The target is a GNAT family acetyltransferase from Actinopolyspora, possibly one domain of a larger protein. The binding site lies across helices rich in arginine and alanine, bordered by loops and strands.

Target sequence: MSVEIRKAERGEEQRLTWIQRQAWSPETSPAPPRPSGESIFDGHVEAGNVLVADASGLAVGFSKLVPLTTSSPRLAGTGDHVQQLHGLSVLPDHRGRGIARMMLAAVRAESLRRGATRVTLRVLGTNQRAMRLYRAAGYEVEGRLRGEFRIGDRFVDEVLMALELSS

The binder is a nanobody, with recognition loops CDR1, CDR2 and CDR3. Residues are numbered sequentially along each chain, not by an antibody convention.

Starting sequence: EVQLVESGGGLVQAGGSLRLSCAASGFTVSTNVMYWYRQAPGKEREWVAAIAIGGSTEYADSVKGRFTISRDNSKNTVYLQMNSLKPEDTAVYYCNVYVALRGVGVRAYWGQGTQVTVSS

Here is the predicted structure of the unmutated complex.
Amino acid sequence: MSVEIRKAERGEEQRLTWIQRQAWSPETSPAPPRPSGESIFDGHVEAGNVLVADASGLAVGFSKLVPLTTSSPRLAGTGDHVQQLHGLSVLPDHRGRGIARMMLAAVRAESLRRGATRVTLRVLGTNQRAMRLYRAAGYEVEGRLRGEFRIGDRFVDEVLMALELSS
Amino acid sequence: EVQLVESGGGLVQAGGSLRLSCAASGFTVSTNVMYWYRQAPGKEREWVAAIAIGGSTEYADSVKGRFTISRDNSKNTVYLQMNSLKPEDTAVYYCNVYVALRGVGVRAYWGQGTQVTVSS
């Protein structure tokens, strides 16, 4: 059965939160795992801003693609060209099969459809696998915040990456 | 229609080299991320290499330093130069692209694959 990338639907909140918790590690996020009863849809993130990897009718991964002006409404007019990629989660049992790469292709396509010229993301400096994935998709490092987080006994950098889109 | 056709596989002794080709049609190679994957007998398909739209390349750790992905945009073709081949490189090699359909519909396209067999 094939994997399809679609927008999330209302009613999927529990499944998506569960996926995020299964995919979570100190390598992927500076924050603790999202509580199991908490929705990944909040005041700034609607179902239409969530892309879901669907394997034969079952969500197995997702990512949030949020307009900058949705999360920062005061930037309307100046930030309209920017999309933010907030996380990319794939169930561990479904990793290694190109699902994350499919989702990144969908992120690019949806960003272009929205008229964006730029997609931004943040990634932990310790997450070499994700940085390799993003670079292969055309993202480039634009900055590094040294020691931005304390995770366990270590200070961890936050790496800022962006994809430039041609219109 | 999207089509990918691999060629260049064969039997080679350990330490040898092969160059795989992936001729693409129905889409433009230079405006998509292109991938090579491989599948050894009894194992899951695994990623090998990628060439980004801007031309930068990434490799699986198991092949880094030995394999080189490249493309010729005028021929709409992607290559995988495989050097210092080892028996564990024996697999069917697949060319792959993820192309968006209308809206957010992304489809994976695969070639039929080309067999690489590395003898000890």

The structures here are computed, and every effect on binding is a prediction drawn from them, not a measurement.

In the starting model, the binder's Tyr35, Trp47 and Tyr98 gather around target Arg101, while its Glu58 and Asp61 form salt bridges with target Arg135 and Arg132, respectively. Binder Val33 rests on target Ala137, Ile53 on Arg108, and Val106 on Ala105 and Ala106. Each trial mutates the baseline, meaning the best design so far.

## Trial 1: positions 35, 58 and 103

Against the starting baseline, Y35M, E58Y and G103A together are predicted to bind far worse. The variant has no reliable pose, so only the original contacts can be read. Methionine removes the CDR1 ring that lies against target Arg101. Tyrosine at CDR2 position 58 removes the charge that pairs with target Arg135, while CDR3 Gly103 has no consistent contact to lose. Either loss could be costly, but the trial cannot separate the mutations.

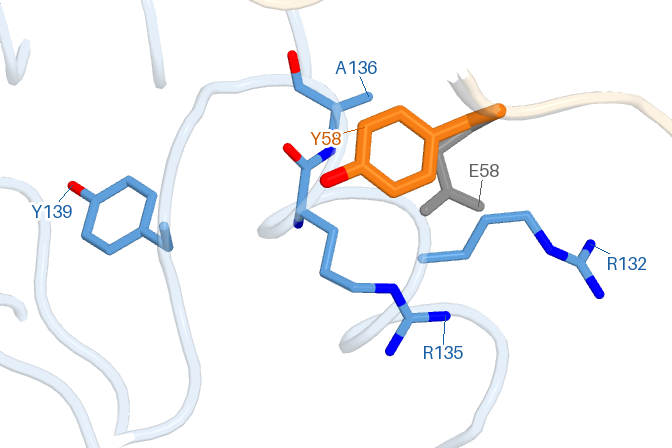
E58Y, with the variant laid onto the earlier pose near target Arg132, Arg135, Ala136 and Tyr139; in close-ups the old side chain is gray, the new one orange and the target blue. In every panel, a dashed line is a polar contact in that particular model; the discussion ignores those that don't recur across predictions.

## Trial 2: position 105

All told, the G105L variant is predicted to bind more strongly. Gly105 in CDR3 only grazes target Ile5, whereas leucine lies against Glu4 on the same strand, and the binder's neighboring Val106 gains contact with target Met102. Leucine can bury the methylene groups of a glutamate without pairing with its charge, and replacing glycine may also steady the loop. G105L joins the baseline.

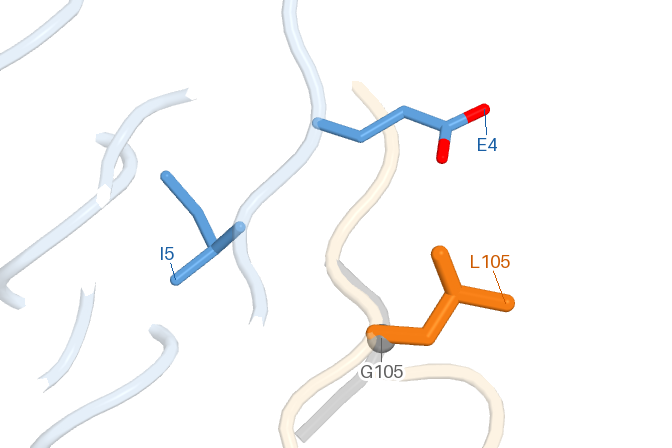
G105L beside target Glu4 and Ile5.

## Trial 3: position 98

Swapped into the baseline, Y98L severely impairs predicted binding. The binder's Tyr98, in CDR3, covers target Gly98, Arg101 and Met102. Leucine keeps the arginine and methionine contacts and adds Ala105, but loses the glycine, and binder Val106 parts from target Met102. Hydrophobicity alone seems insufficient here: a branched side chain lacks the reach and flat face of the aromatic ring. Tyr98 stays.

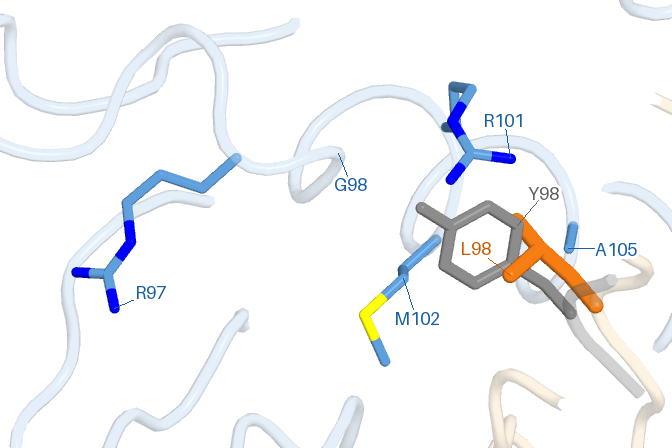
Y98L among target Arg97, Gly98, Arg101, Met102 and Ala105.

## Trial 4: positions 35 and 52

When Y35W and A52S enter the binder, predicted affinity falls sharply. Tryptophan retains the tyrosine's contact with target Arg101 and extends to Ala136. In CDR2, serine skims target Arg135, Ala136 and Gly138 much as alanine does. With nothing visibly lost, the contacts do not explain the result. The larger ring may fit awkwardly or the serine hydroxyl may lack a partner, and neither mutation is kept.

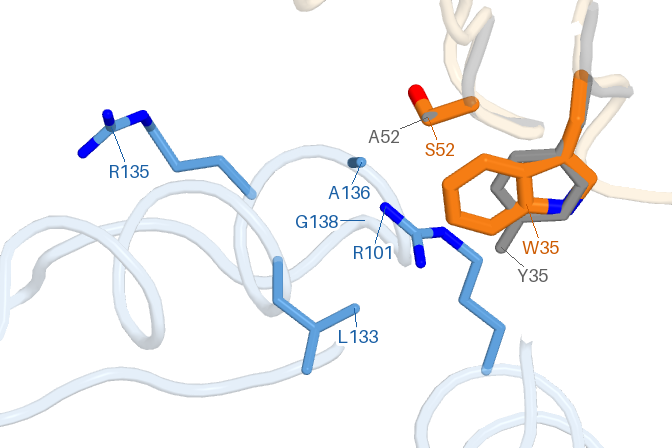
Y35W and A52S near target Arg101, Leu133, Arg135, Ala136 and Gly138.

## Trial 5: position 52

Set beside the baseline, A52P is predicted to be roughly equivalent. Proline keeps the alanine's faint contacts with target Arg135, Ala136 and Gly138 and brushes Ala137 as well. CDR2 apparently tolerates the rigid ring without gaining much from it. The baseline retains Ala52.

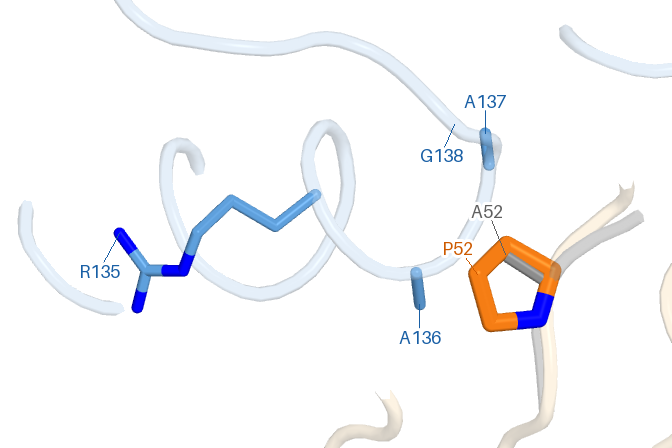
A52P facing target Arg135, Ala136, Ala137 and Gly138.

## Trial 6: positions 35, 98 and 104

Overall, the variant carrying Y35D, Y98Q and V104M is expected to bind far more weakly. In the baseline, both tyrosines meet target Arg101, and CDR3 Val104 nestles among target Arg6, Lys7, Leu51 and Glu110.

The variant docks differently. Its Asp35 forms a salt bridge with target Arg21, and its Met104 touches Glu12. Its Gln98 lies against target Arg21 and Ser36, with hydrogen bonds involving the backbone to Trp18 and Arg34. These new polar contacts do not appear to compensate for leaving the original site, and the baseline stands.

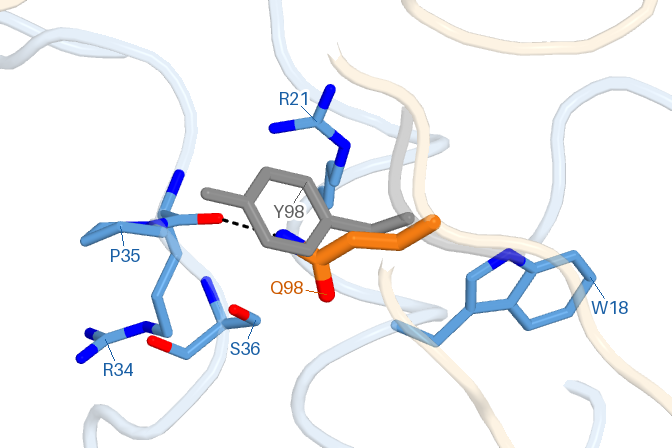
Y98Q, with the old binder laid onto the new pose near target Trp18, Arg21, Arg34, Pro35 and Ser36.

## Trial 7: positions 33 and 35

Introduced into the baseline, V33A and Y35E greatly weaken predicted binding. No dependable pose emerges. Alanine shortens the CDR1 side chain that rests on target Ala137, and glutamate replaces the ring beside target Arg101. An acid looks like a natural partner for arginine, but a salt bridge needs suitable geometry and must repay the cost of shedding water. The two effects cannot be separated, and both mutations are dropped.

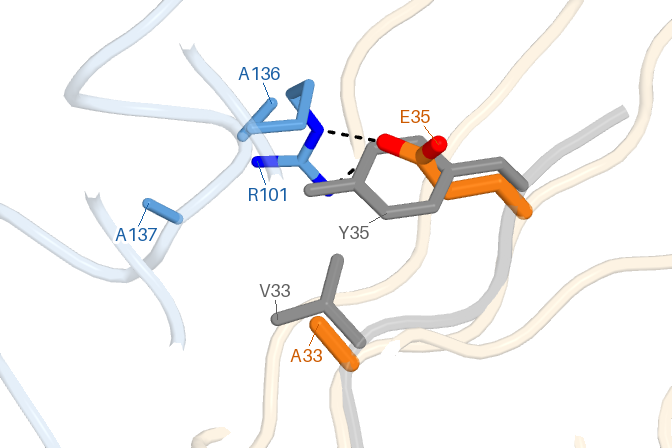
Y35E and V33A with target Arg101, Ala136 and Ala137.

## Trial 8: positions 35 and 56

With Y35R and S56R in the binder, computed affinity drops steeply. The model fails to settle on a pose. In the baseline, Tyr35 contacts target Arg101, and CDR2 Ser56 lies at the fringe of target Arg135. Each mutation therefore brings a positive charge toward an arginine, making repulsion a plausible contributor alongside loss of the ring. The baseline is unchanged.

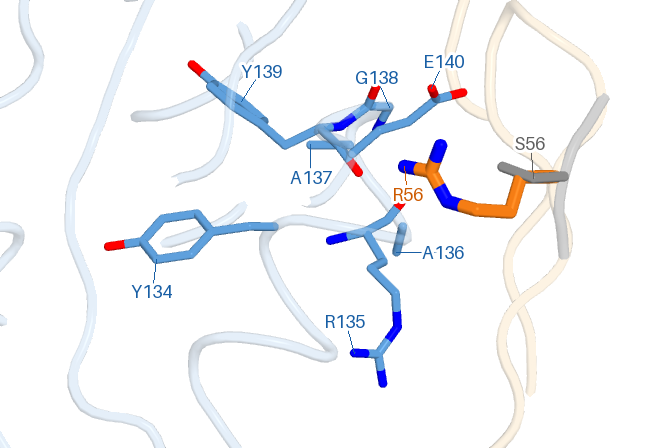
S56R, with the variant laid onto the earlier pose beside target residues Tyr134 through Glu140, including Arg135.

## Trial 9: positions 35, 98 and 103

Relative to the baseline, Y35W, Y98R and G103N are predicted to be far worse. No trustworthy pose is found. Both tyrosines around target Arg101 are replaced, one by a bulkier ring and the other by a like charge. Asparagine also adds a side chain where binder Gly103 grazes target Ala109. Any of these could disturb the fit, and none is carried forward.

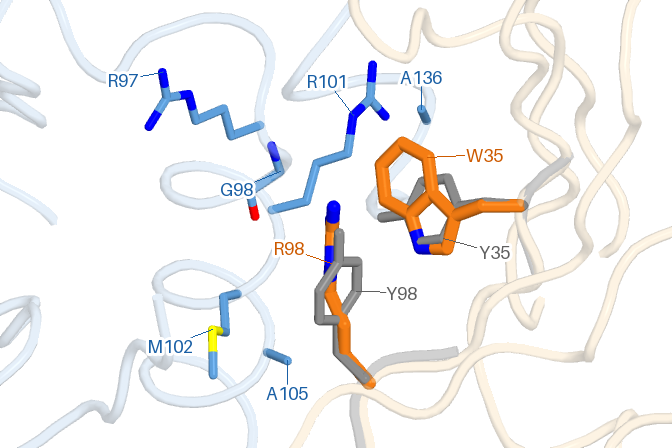
Y98R and Y35W, with the variant laid onto the earlier pose near target Arg97, Gly98, Arg101, Met102, Ala105 and Ala136.

## Trial 10: position 98

On balance, the Y98T variant is predicted to bind more weakly. Threonine touches target Met102 and Ala105 but gives up the tyrosine's contacts with Gly98 and Arg101, while binder Val106 picks up target Ile5. As with leucine, the missing ring is the likely cost. The contacts do not clearly explain why threonine suffers less than leucine. Tyr98 remains.

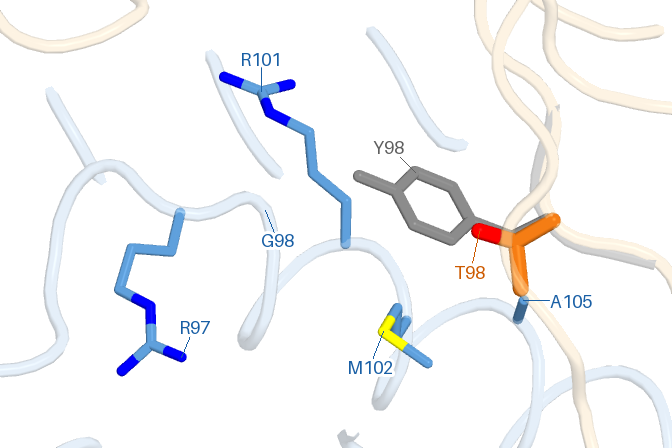
Y98T among target Arg97, Gly98, Arg101, Met102 and Ala105.

## Trial 11: positions 98 and 103

Placed in the baseline, Y98K and G103F strongly impair predicted binding. The variant cannot be positioned with confidence. Lysine trades the ring over target Arg101 and Met102 for a flexible, positive chain, and phenylalanine adds bulk where glycine just reaches target Ala109. The result fits the earlier losses at binder position 98, although phenylalanine may contribute. Neither mutation is retained.

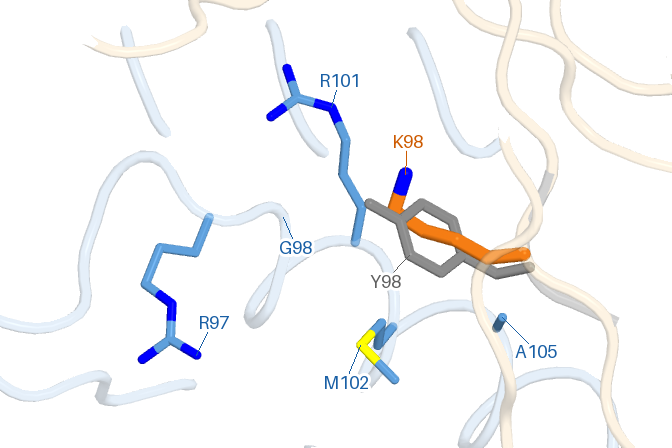
Y98K with target Arg97, Gly98, Arg101, Met102 and Ala105.

## Trial 12: positions 31 and 54

When T31S and G54S go into the binder, predicted affinity rises. CDR1 position 31 only brushes target Arg108 as either threonine or serine, and CDR2 position 54 makes no lasting contact before or after. The contacts offer no explanation, though a subtle change in loop conformation is possible. Both mutations join the baseline.

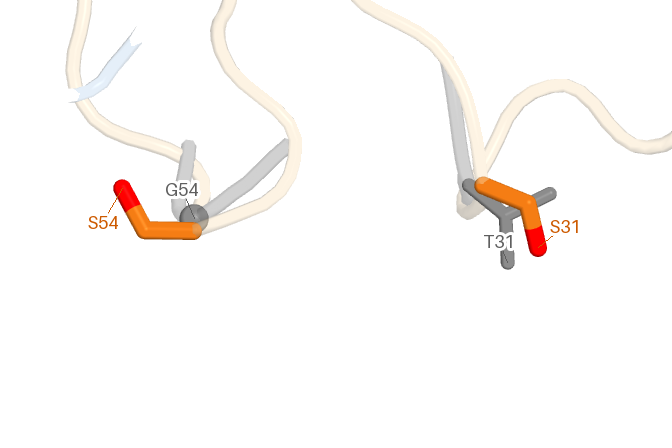
T31S and G54S, with no target residue close enough to be drawn.

## Trial 13: positions 53, 104 and 105

Compared with the updated baseline, I53T, V104F and L105Y are predicted to bind far worse. Threonine in CDR2 largely relinquishes the isoleucine's contact with target Arg108. Phenylalanine keeps target Arg6, Lys7 and Glu110 but exchanges Leu51 for Ile5, suggesting that the ring sits differently from valine. Tyrosine, like leucine, rests on target Glu4.

Binder Ser31 gains a backbone hydrogen bond to target Arg108, evidently too little to offset the combined changes. No single mutation can be blamed, and all are discarded.

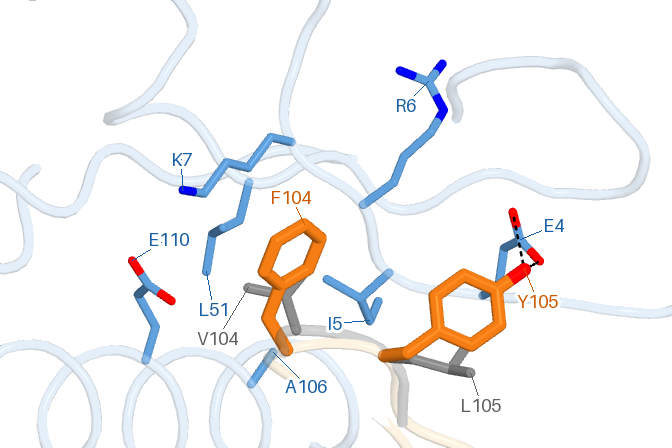
V104F and L105Y among target Glu4, Ile5, Arg6, Lys7, Leu51, Ala106 and Glu110.

## Trial 14: positions 52, 53 and 59

Taken together, A52P, I53Q and Y59D give a variant predicted to bind more strongly. All lie in CDR2. Proline turns the alanine's glancing contacts with target residues 135 to 138 into firmer packing against Gly138. Glutamine preserves the contact with target Arg108 while offering a polar end suited to its surroundings. Aspartate, like tyrosine, is only marginally in touch with target Arg132, but its charge may complement this basic surface.

Proline alone was neutral in an earlier baseline, so the gain may come from its companions or from the combination. All three are carried forward.

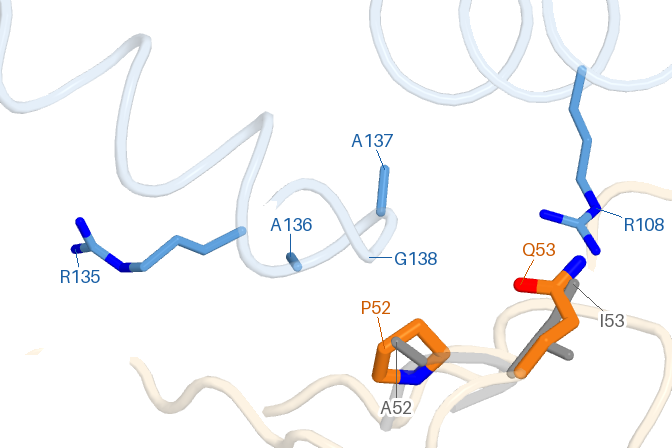
A52P and I53Q near target Arg108, Arg135, Ala136, Ala137 and Gly138.

## Trial 15: position 104

Swapped into the baseline, V104A weakens predicted binding. Valine fits against target Leu51 and the long side chains of Arg6, Lys7 and Glu110. Alanine merely skims target Ile5, Leu51 and Ala106. This isolated mutation suggests that the valine's branches fill useful space, so Val104 stays.

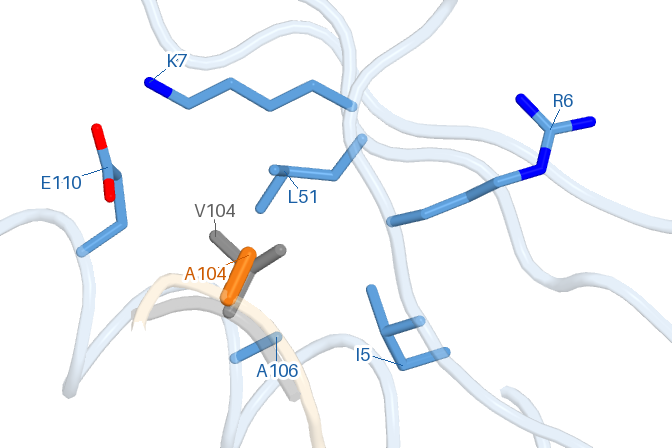
V104A among target Ile5, Arg6, Lys7, Leu51, Ala106 and Glu110.

## The resulting design

The best design is the baseline from trial 14, carrying T31S, A52P, I53Q, G54S, Y59D and G105L. It is predicted to bind far better than the starting nanobody, and its interface is modeled with confidence.

Final sequence: EVQLVESGGGLVQAGGSLRLSCAASGFTVSSNVMYWYRQAPGKEREWVAAIPQSGSTEDADSVKGRFTISRDNSKNTVYLQMNSLKPEDTAVYYCNVYVALRGVLVRAYWGQGTQVTVSS

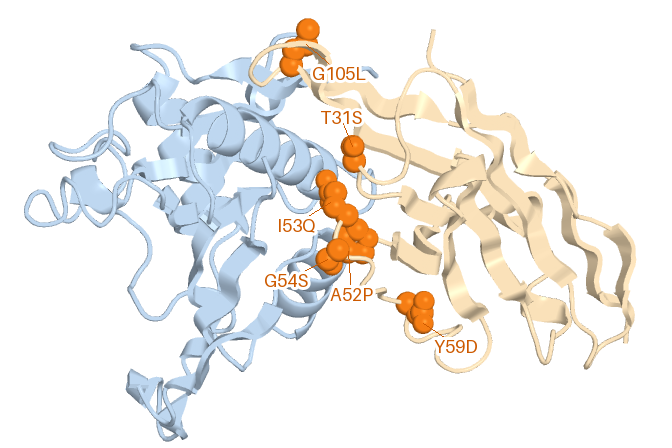
The whole final complex, with the target pale blue, the binder pale orange and side chains that differ from the start shown as orange spheres.

## What the target favors

The predictions favor aromatic side chains around target Arg101, supplied by binder Tyr35, Trp47 and Tyr98. The evidence is clearest for Tyr98, where both single replacements weaken modeled binding. Every variant lacking Tyr35 also fares badly, though always with other mutations present.

In CDR3, they favor aliphatic side chains on the binder: Val104 against target Arg6, Lys7, Leu51 and Glu110, Leu105 against Glu4, and Val106 against Met102, Ala105 and Ala106. Compact binder residues cover the small residues of the other helix and its adjoining loop, with Val33 on target Ala137, Ala50 on Ala136 and Pro52 on Gly138. Binder position 53 seems to suit a side chain long enough to lie along target Arg108. The acids Glu58 and Asp61 keep their salt bridges to target Arg135 and Arg132, although neither is tested alone.

The predictions argue against removing either central tyrosine or shrinking Val104. More tentatively, they disfavor positive charge facing the target's arginines and larger rings at binder positions 35 and 104.